# Nanobody substitutions against a LAGLIDADG domain protein

The target is a bacterial homing endonuclease LAGLIDADG domain-containing protein.

Target sequence: MIMWTVVYMAQSKDVANQLQELLSNEGILVKLRPISKNHENNDNYFEVLVPEAEVEEAHSVIIETGY

Starting nanobody: QVQLQESGGGLVQPGSSLRLSCAASGFTFDPYYEHWVRQAPGKGPEWVSIIFSTVGFTNYATSVKGRFSISRDNPSKTLYLQMNSLRPEDSAVYYCARREYGDDQGYGGDLGLAYRGQGTQVTVSS

Structure prediction before any mutation:
Amino acid sequence: MIMWTVVYMAQSKDVANQLQELLSNEGILVKLRPISKNHENNDNYFEVLVPEAEVEEAHSVIIETGY
Amino acid sequence: QVQLQESGGGLVQPGSSLRLSCAASGFTFDPYYEHWVRQAPGKGPEWVSIIFSTVGFTNYATSVKGRFSISRDNPSKTLYLQMNSLRPEDSAVYYCARREYGDDQGYGGDLGLAYRGQGTQVTVSS
């Protein structure tokens, strides 16, 4: 069973997609989970999740890239 | 059950600083991550900042980056938000929230406010 763990809160879908691509290119499984900012529009935060075992590597990649 | 209590808010002038605290009481384990969320009257909740326990990674909403600093004192189980260069648009009730390890369900549309304290009011008046 994979335990998925949040590693980043993205403020837009564009940032979430960029992080998903970045982490996937490093061989890290990624899941995006939208969180609605407002009920009337598509303005969402996105939780970026990785397997628990990958959390430290994911944070290292994010920090090195400057996100 | 863990109870969270925010404090440190107040009425201040633009450009001022405040430090918010979030104390946890009751029996608790160290959280995996903690964050600050704020809510102004008539608006939905706005995520402000997050701190992760793993490598101490922190991140900020673009509206506060460079002005706010999140930190945690593990022995006292206290989360802090240092707010510098305050602006009228920072006026809101500020809440802390936390996630313990093994609870990886999302917060849905409330940014974790189901696990929050009473909040602390910050008012920045020009």

All structures here are computer models, and the binding effects are predicted from them rather than measured.

Candidate 1. V55T in the binder's CDR2 makes predicted binding stronger. Valine rests against H59 on a target helix, while threonine keeps that contact, hydrogen-bonds to H59 and also meets target E56. The two side chains have nearly the same shape, so the gain probably comes from offering a hydroxyl to this polar patch. This candidate becomes the running best.

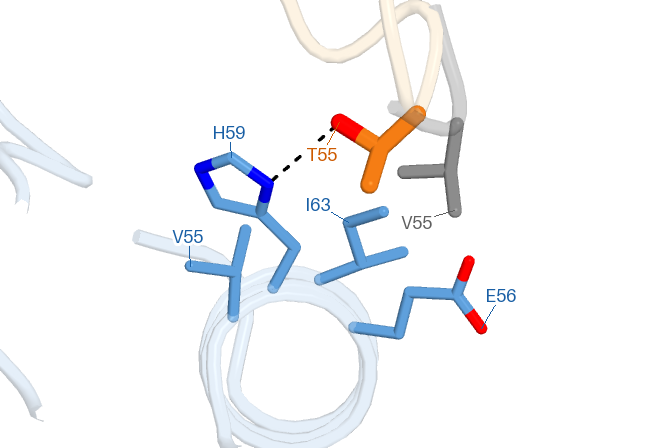
V55T is shown beside target V55, E56, H59 and I63, with the old side chain gray, the new one orange and target residues blue. Here and below, any dashes link polar atoms that lie close in one sampled model; the text counts only contacts that most of the models share.

Candidate 2. For binding to the target, F57I in CDR2 with Y107K in CDR3 is predicted to be detrimental. Binder F57 lies against target Y8, H59, I62 and I63, whereas isoleucine reaches only H59 and I63. Position 107 merely grazes the target as either residue. Reduced hydrophobic packing at 57 is a plausible cause, though the pair cannot separate the two effects. Neither substitution is kept.

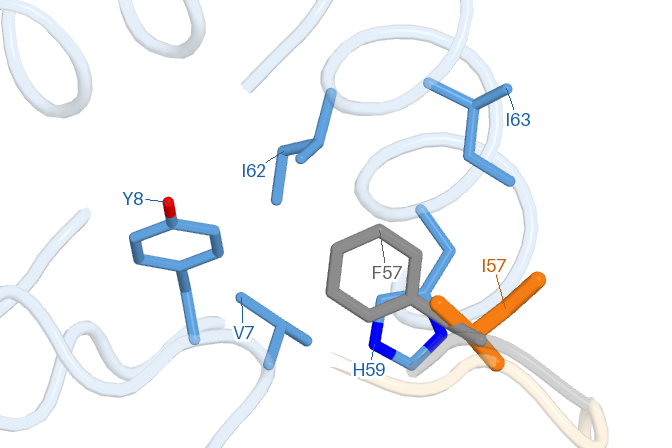
F57I is shown with target V7, Y8, H59, I62 and I63.

Candidate 3. With Y107P and D110I in CDR3, predicted target affinity is higher than for the running best. Proline only brushes target R33, but I110 settles against target H39, where aspartate has no stable partner. Binder G109 and L111 gain backbone hydrogen bonds to target S36, while binder D104 loses its packing against target W4. A stiffer loop and a new nonpolar contact could each contribute, and both substitutions are carried forward.

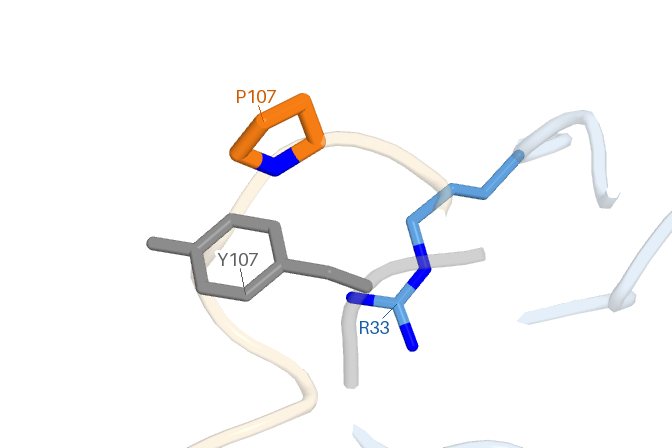
Y107P is shown near target R33, with the earlier binder superimposed on the new pose.

Candidate 4. Y33V in CDR1 and L111M in CDR3 are together expected to lower affinity sharply. Binder Y33 covers target V6, and L111 sits against target I35 and Y45 while bonding to the backbone of S36. Neither replacement holds a consistent contact. Losing two footholds on the target's strands probably explains the large drop, although their shares are unknown. The running best is unchanged.

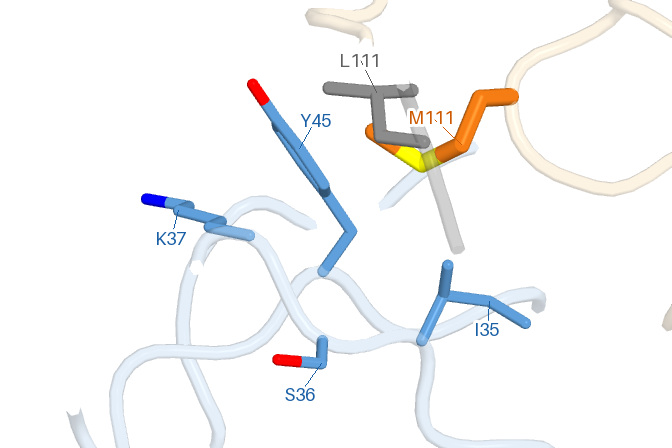
L111M is shown with target I35, S36, K37 and Y45.

Candidate 5. The N59M substitution in CDR2 compromises predicted affinity. Asparagine both touches target Y8 and hydrogen-bonds to it. Methionine keeps the packing and extends it to target M9, but gives up the bond. The polar interaction seems to be worth more than the added nonpolar surface, and N59 stays.

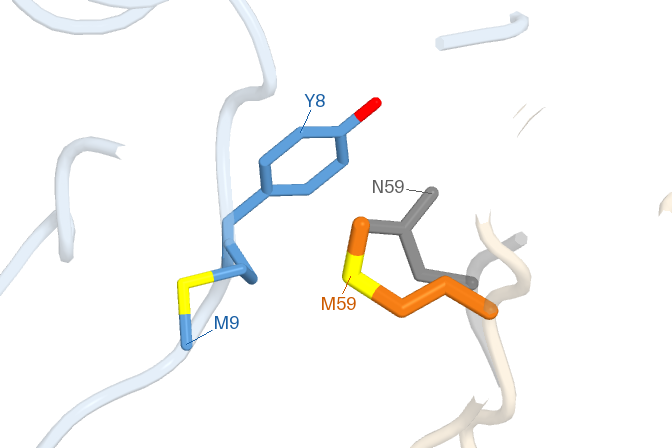
N59M is shown beside target Y8 and M9.

Candidate 6. Q105L with G108V, both in CDR3, makes modelled binding weaker. Binder Q105 leans on target M3 and hydrogen-bonds to the backbone of W4, while G108 skims target R33, P34 and I35. Neither new residue engages the target steadily, and the loop also loses backbone hydrogen bonds to target R33 and S36. Leucine lacks glutamine's amide, and valine may resist a conformation open to glycine, so either could be responsible. Both are dropped.

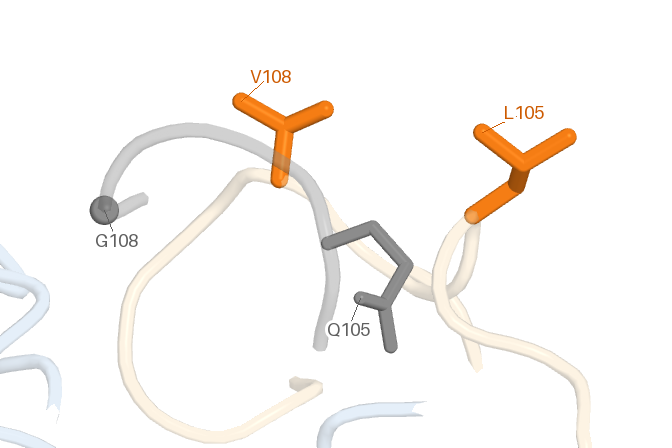
Q105L and G108V are shown with the earlier binder overlaid on the new pose and no target residue close enough to draw.

Candidate 7. For binding to the target, G109Y in CDR3 is predicted to be about neutral. Tyrosine adds packing against target K37, N38 and H39, and the backbone bond to target S36 passes from binder position 109 to G108. Binder D104 trades its bonds with target R33 for a salt bridge to target K31. Gains and losses appear to cancel, and the running best retains G109.

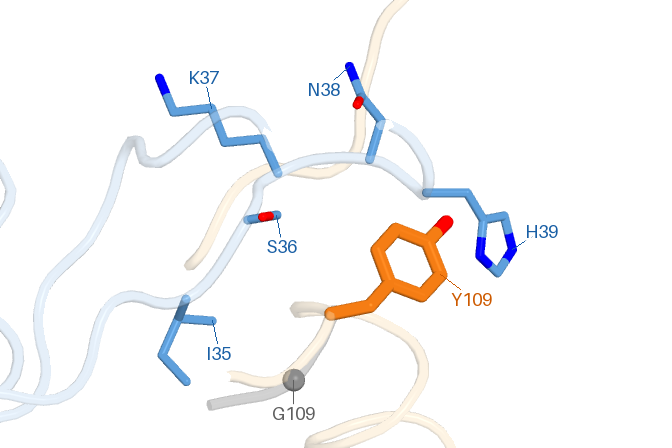
G109Y is shown along target I35, S36, K37, N38 and H39.

Candidate 8. With T54V in CDR2 and G106S in CDR3, computed affinity is lower than for the running best. Valine gains contact with target E56, but serine lacks the backbone hydrogen bond that G106 makes to target R33. The loop also loses its salt bridge to target R33 and its backbone bonds to target S36. This suggests a disturbed CDR3, without ruling out a cost from valine. Neither is adopted.

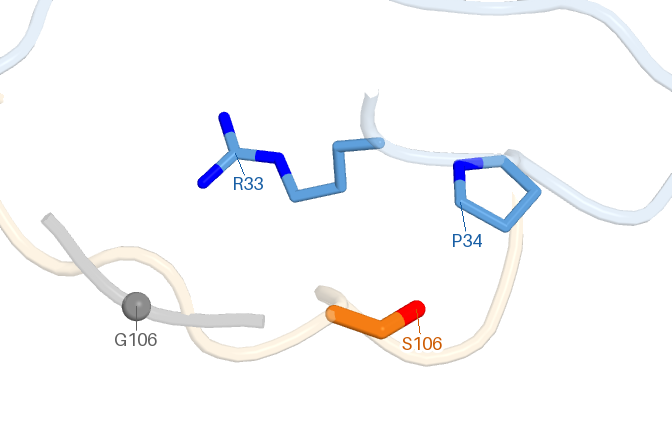
G106S is shown near target R33 and P34, with the earlier binder superimposed on the new pose.

Candidate 9. P107G in the binder is expected to lower affinity. Proline's faint contact with target R33 disappears, as does the backbone bond between binder L111 and target S36. Since proline hardly meets the target, its advantage over flexible glycine probably lies in restraining CDR3. P107 remains.

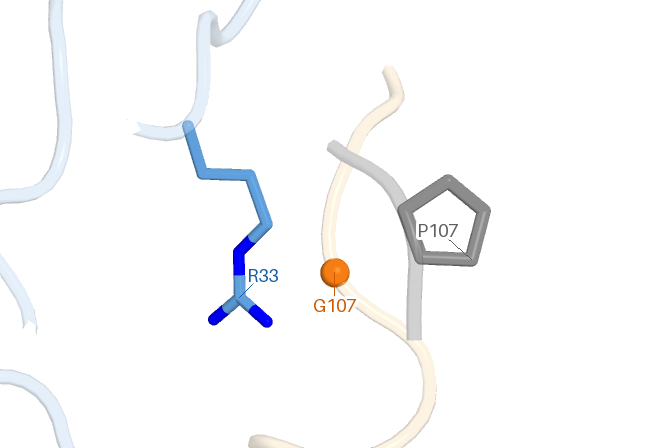
P107G is shown beside target R33.

Candidate 10. The P31K substitution in CDR1 boosts predicted affinity. Neither residue has a lasting target contact, so local chemistry does not explain the result. Elsewhere, binder Y33 and Y101 take over from Y32 against target T5, binder N59 moves its hydrogen bond from target Y8 to the backbone of M9, and binder W47 leaves target Q11. Removing proline may let the loops settle differently. This candidate becomes the running best.

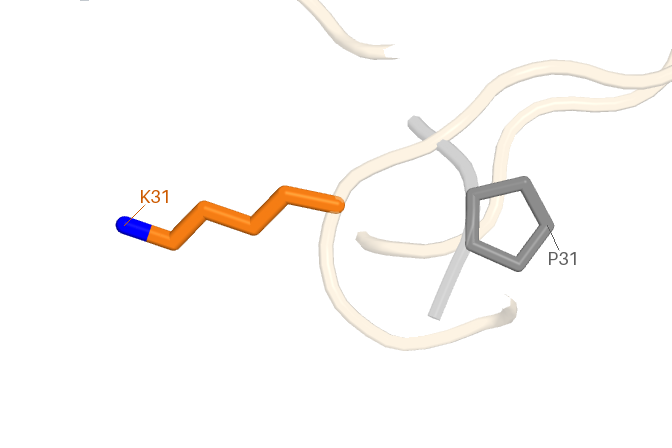
P31K is shown with the earlier binder overlaid on the new pose and no target residue near enough to draw.

Candidate 11. Y101K in CDR3 makes predicted binding much weaker. Tyrosine spans target T5 on a strand and target V55 on a helix, while lysine reaches only T5. Target T5 also loses its contact with binder Y33 and its hydrogen bond with the backbone of binder G102. A broad ring apparently fills this junction better than a slender, charged chain. Y101 stays.

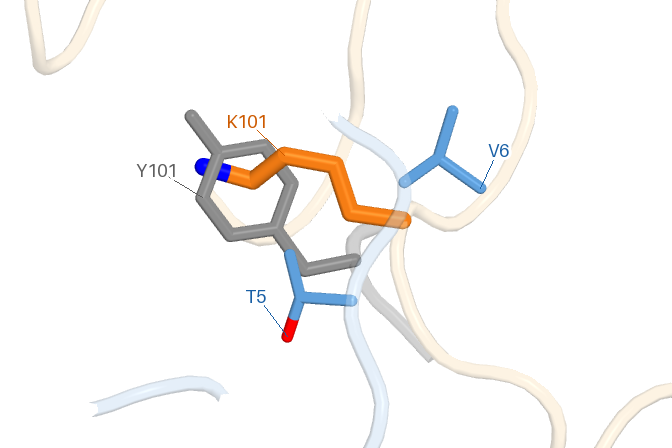
Y101K is shown with target T5 and V6, with the earlier binder superimposed on the new pose.

Candidate 12. For binding to the target, Q105L with I110W is computed to be detrimental. In the running best, I110 now lies against target M9 and E47 and bonds to E47 through its backbone. Tryptophan meets target I35 instead, and leucine at 105 loses target M3. Binder D104 gains salt bridges to target K31 and R33 but gives up hydrogen bonds to target W4 and V6. Pairing with that strand may matter more than the added charge pairs, though neither substitution can be singled out. Both are set aside.

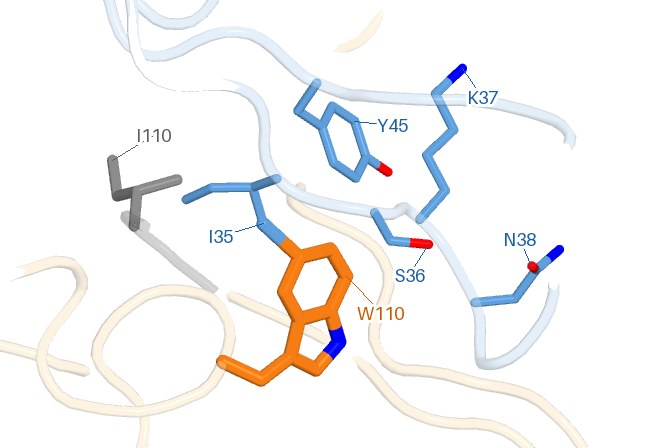
I110W is shown near target I35, S36, K37, N38 and Y45, with the earlier binder overlaid on the new pose.

Candidate 13. With F57I alone, predicted affinity is far lower than for the running best. As in candidate 2, isoleucine keeps target H59 and I63 but loses Y8 and I62. Binder N59 also loses its bond to the backbone of target M9. This time the effect belongs to one substitution, and it suggests that hydrophobicity is insufficient without the ring's reach from helix to strand. F57 is retained.

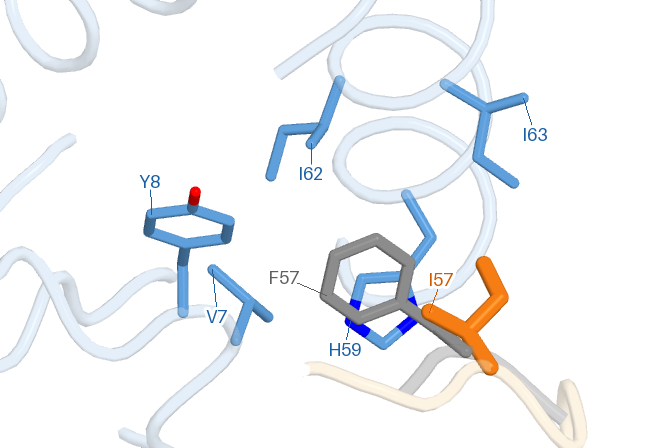
F57I is shown among target V7, Y8, H59, I62 and I63.

Candidate 14. D104S and G109K in the binder are expected to lower affinity. D104 fits against target T5 and V6 and hydrogen-bonds to W4, V6 and R33, while serine keeps only bonds to W4 and R33. Lysine finds no steady partner where glycine lightly touches target R33, I35 and E47, and the loop loses packing against target M3 and M9. The shorter side chain at 104 or the added bulk and charge at 109 could loosen CDR3. Neither is carried forward.

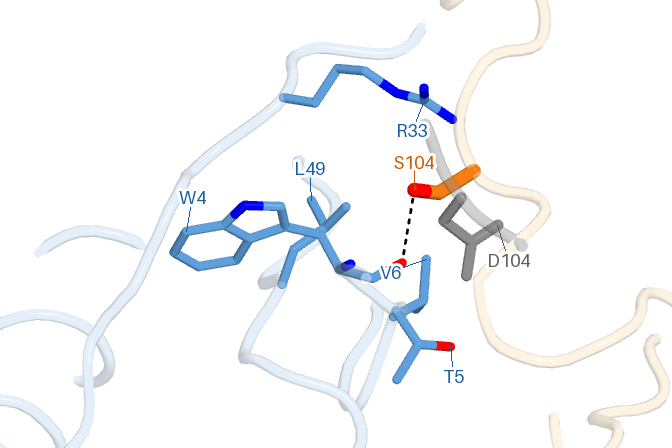
D104S is shown with target W4, T5, V6, R33 and L49.

Candidate 15. The I50W substitution in CDR2 compromises modelled affinity. Isoleucine just reaches target V6, whereas tryptophan presses against V6, Y8 and M9. However, framework W47 loses its backbone hydrogen bond to target Y45, and binder Q105 leaves target M3. The large ring may win its contacts by displacing others. I50 stays.

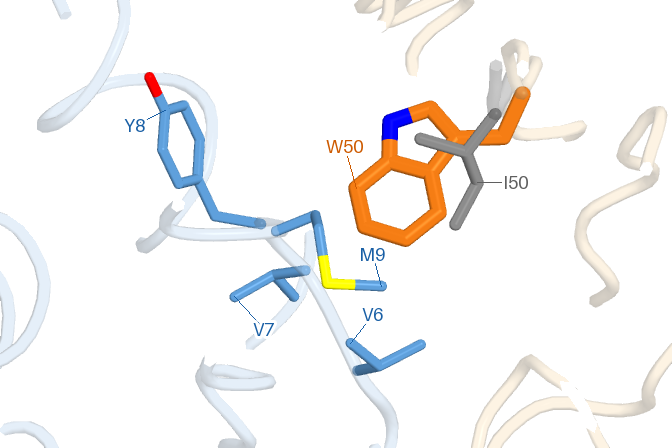
I50W is shown beside target V6, V7, Y8 and M9.

Candidate 16. T54D with Q105D makes predicted binding weaker. Binder T54 now rests on target E56, and aspartate loses that contact, possibly through repulsion between like charges. D105 exchanges target M3 for packing against target W4 and a salt bridge to target K31. Those new contacts do not rescue the pair, though the separate effects are unknown. The running best stands.

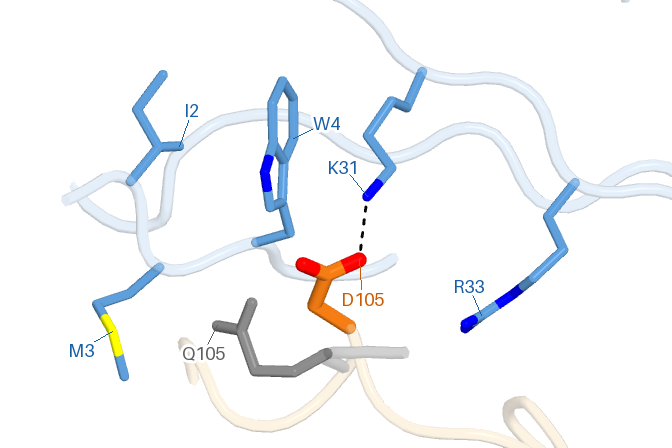
Q105D is shown with target I2, M3, W4, K31 and R33.

The best design overall is candidate 10, which carries P31K, V55T, Y107P and D110I. It is predicted to bind far better than the starting nanobody, and its interface is modelled with confidence.

Final sequence: QVQLQESGGGLVQPGSSLRLSCAASGFTFDKYYEHWVRQAPGKGPEWVSIIFSTTGFTNYATSVKGRFSISRDNPSKTLYLQMNSLRPEDSAVYYCARREYGDDQGPGGILGLAYRGQGTQVTVSS

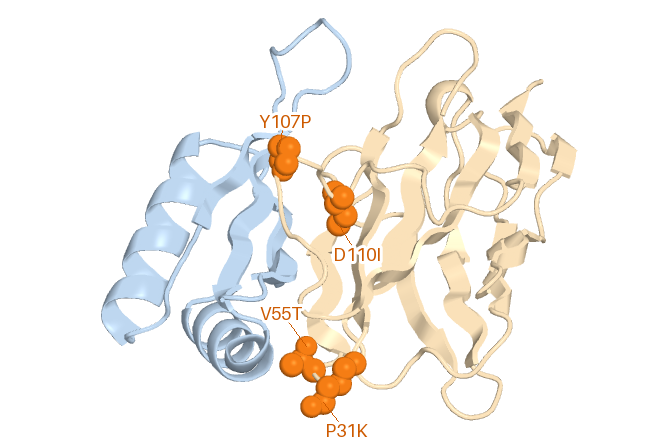
The final complex is shown with the target pale blue, the binder pale orange and the side chains that differ from the start as orange spheres.

The predictions favor aromatic side chains at binder positions 57 and 101, each linking a target strand to the helix. Replacing F57 with isoleucine or Y101 with lysine is enough for a large predicted loss. Nearby, they favor compact hydrogen-bonding residues: T55 against target H59, and N59 beside target Y8 and M9. Binder Y33, W47, F52, I110 and L111 supply further packing, although none is varied alone.

In CDR3, the predictions favor a loop whose backbone can bond to target W4, T5 and R33. Proline is preferred to glycine at 107, while support for D104, Q105, G106 and G108 comes only from paired substitutions. In CDR1, lysine is preferred to proline at 31, apparently for indirect reasons. The models argue against tryptophan at 50, methionine at 59 and, less certainly, tryptophan at 110 or an acid facing target E56. More generally, they discourage adding bulk or salt bridges at the expense of existing aromatic packing and backbone hydrogen bonds.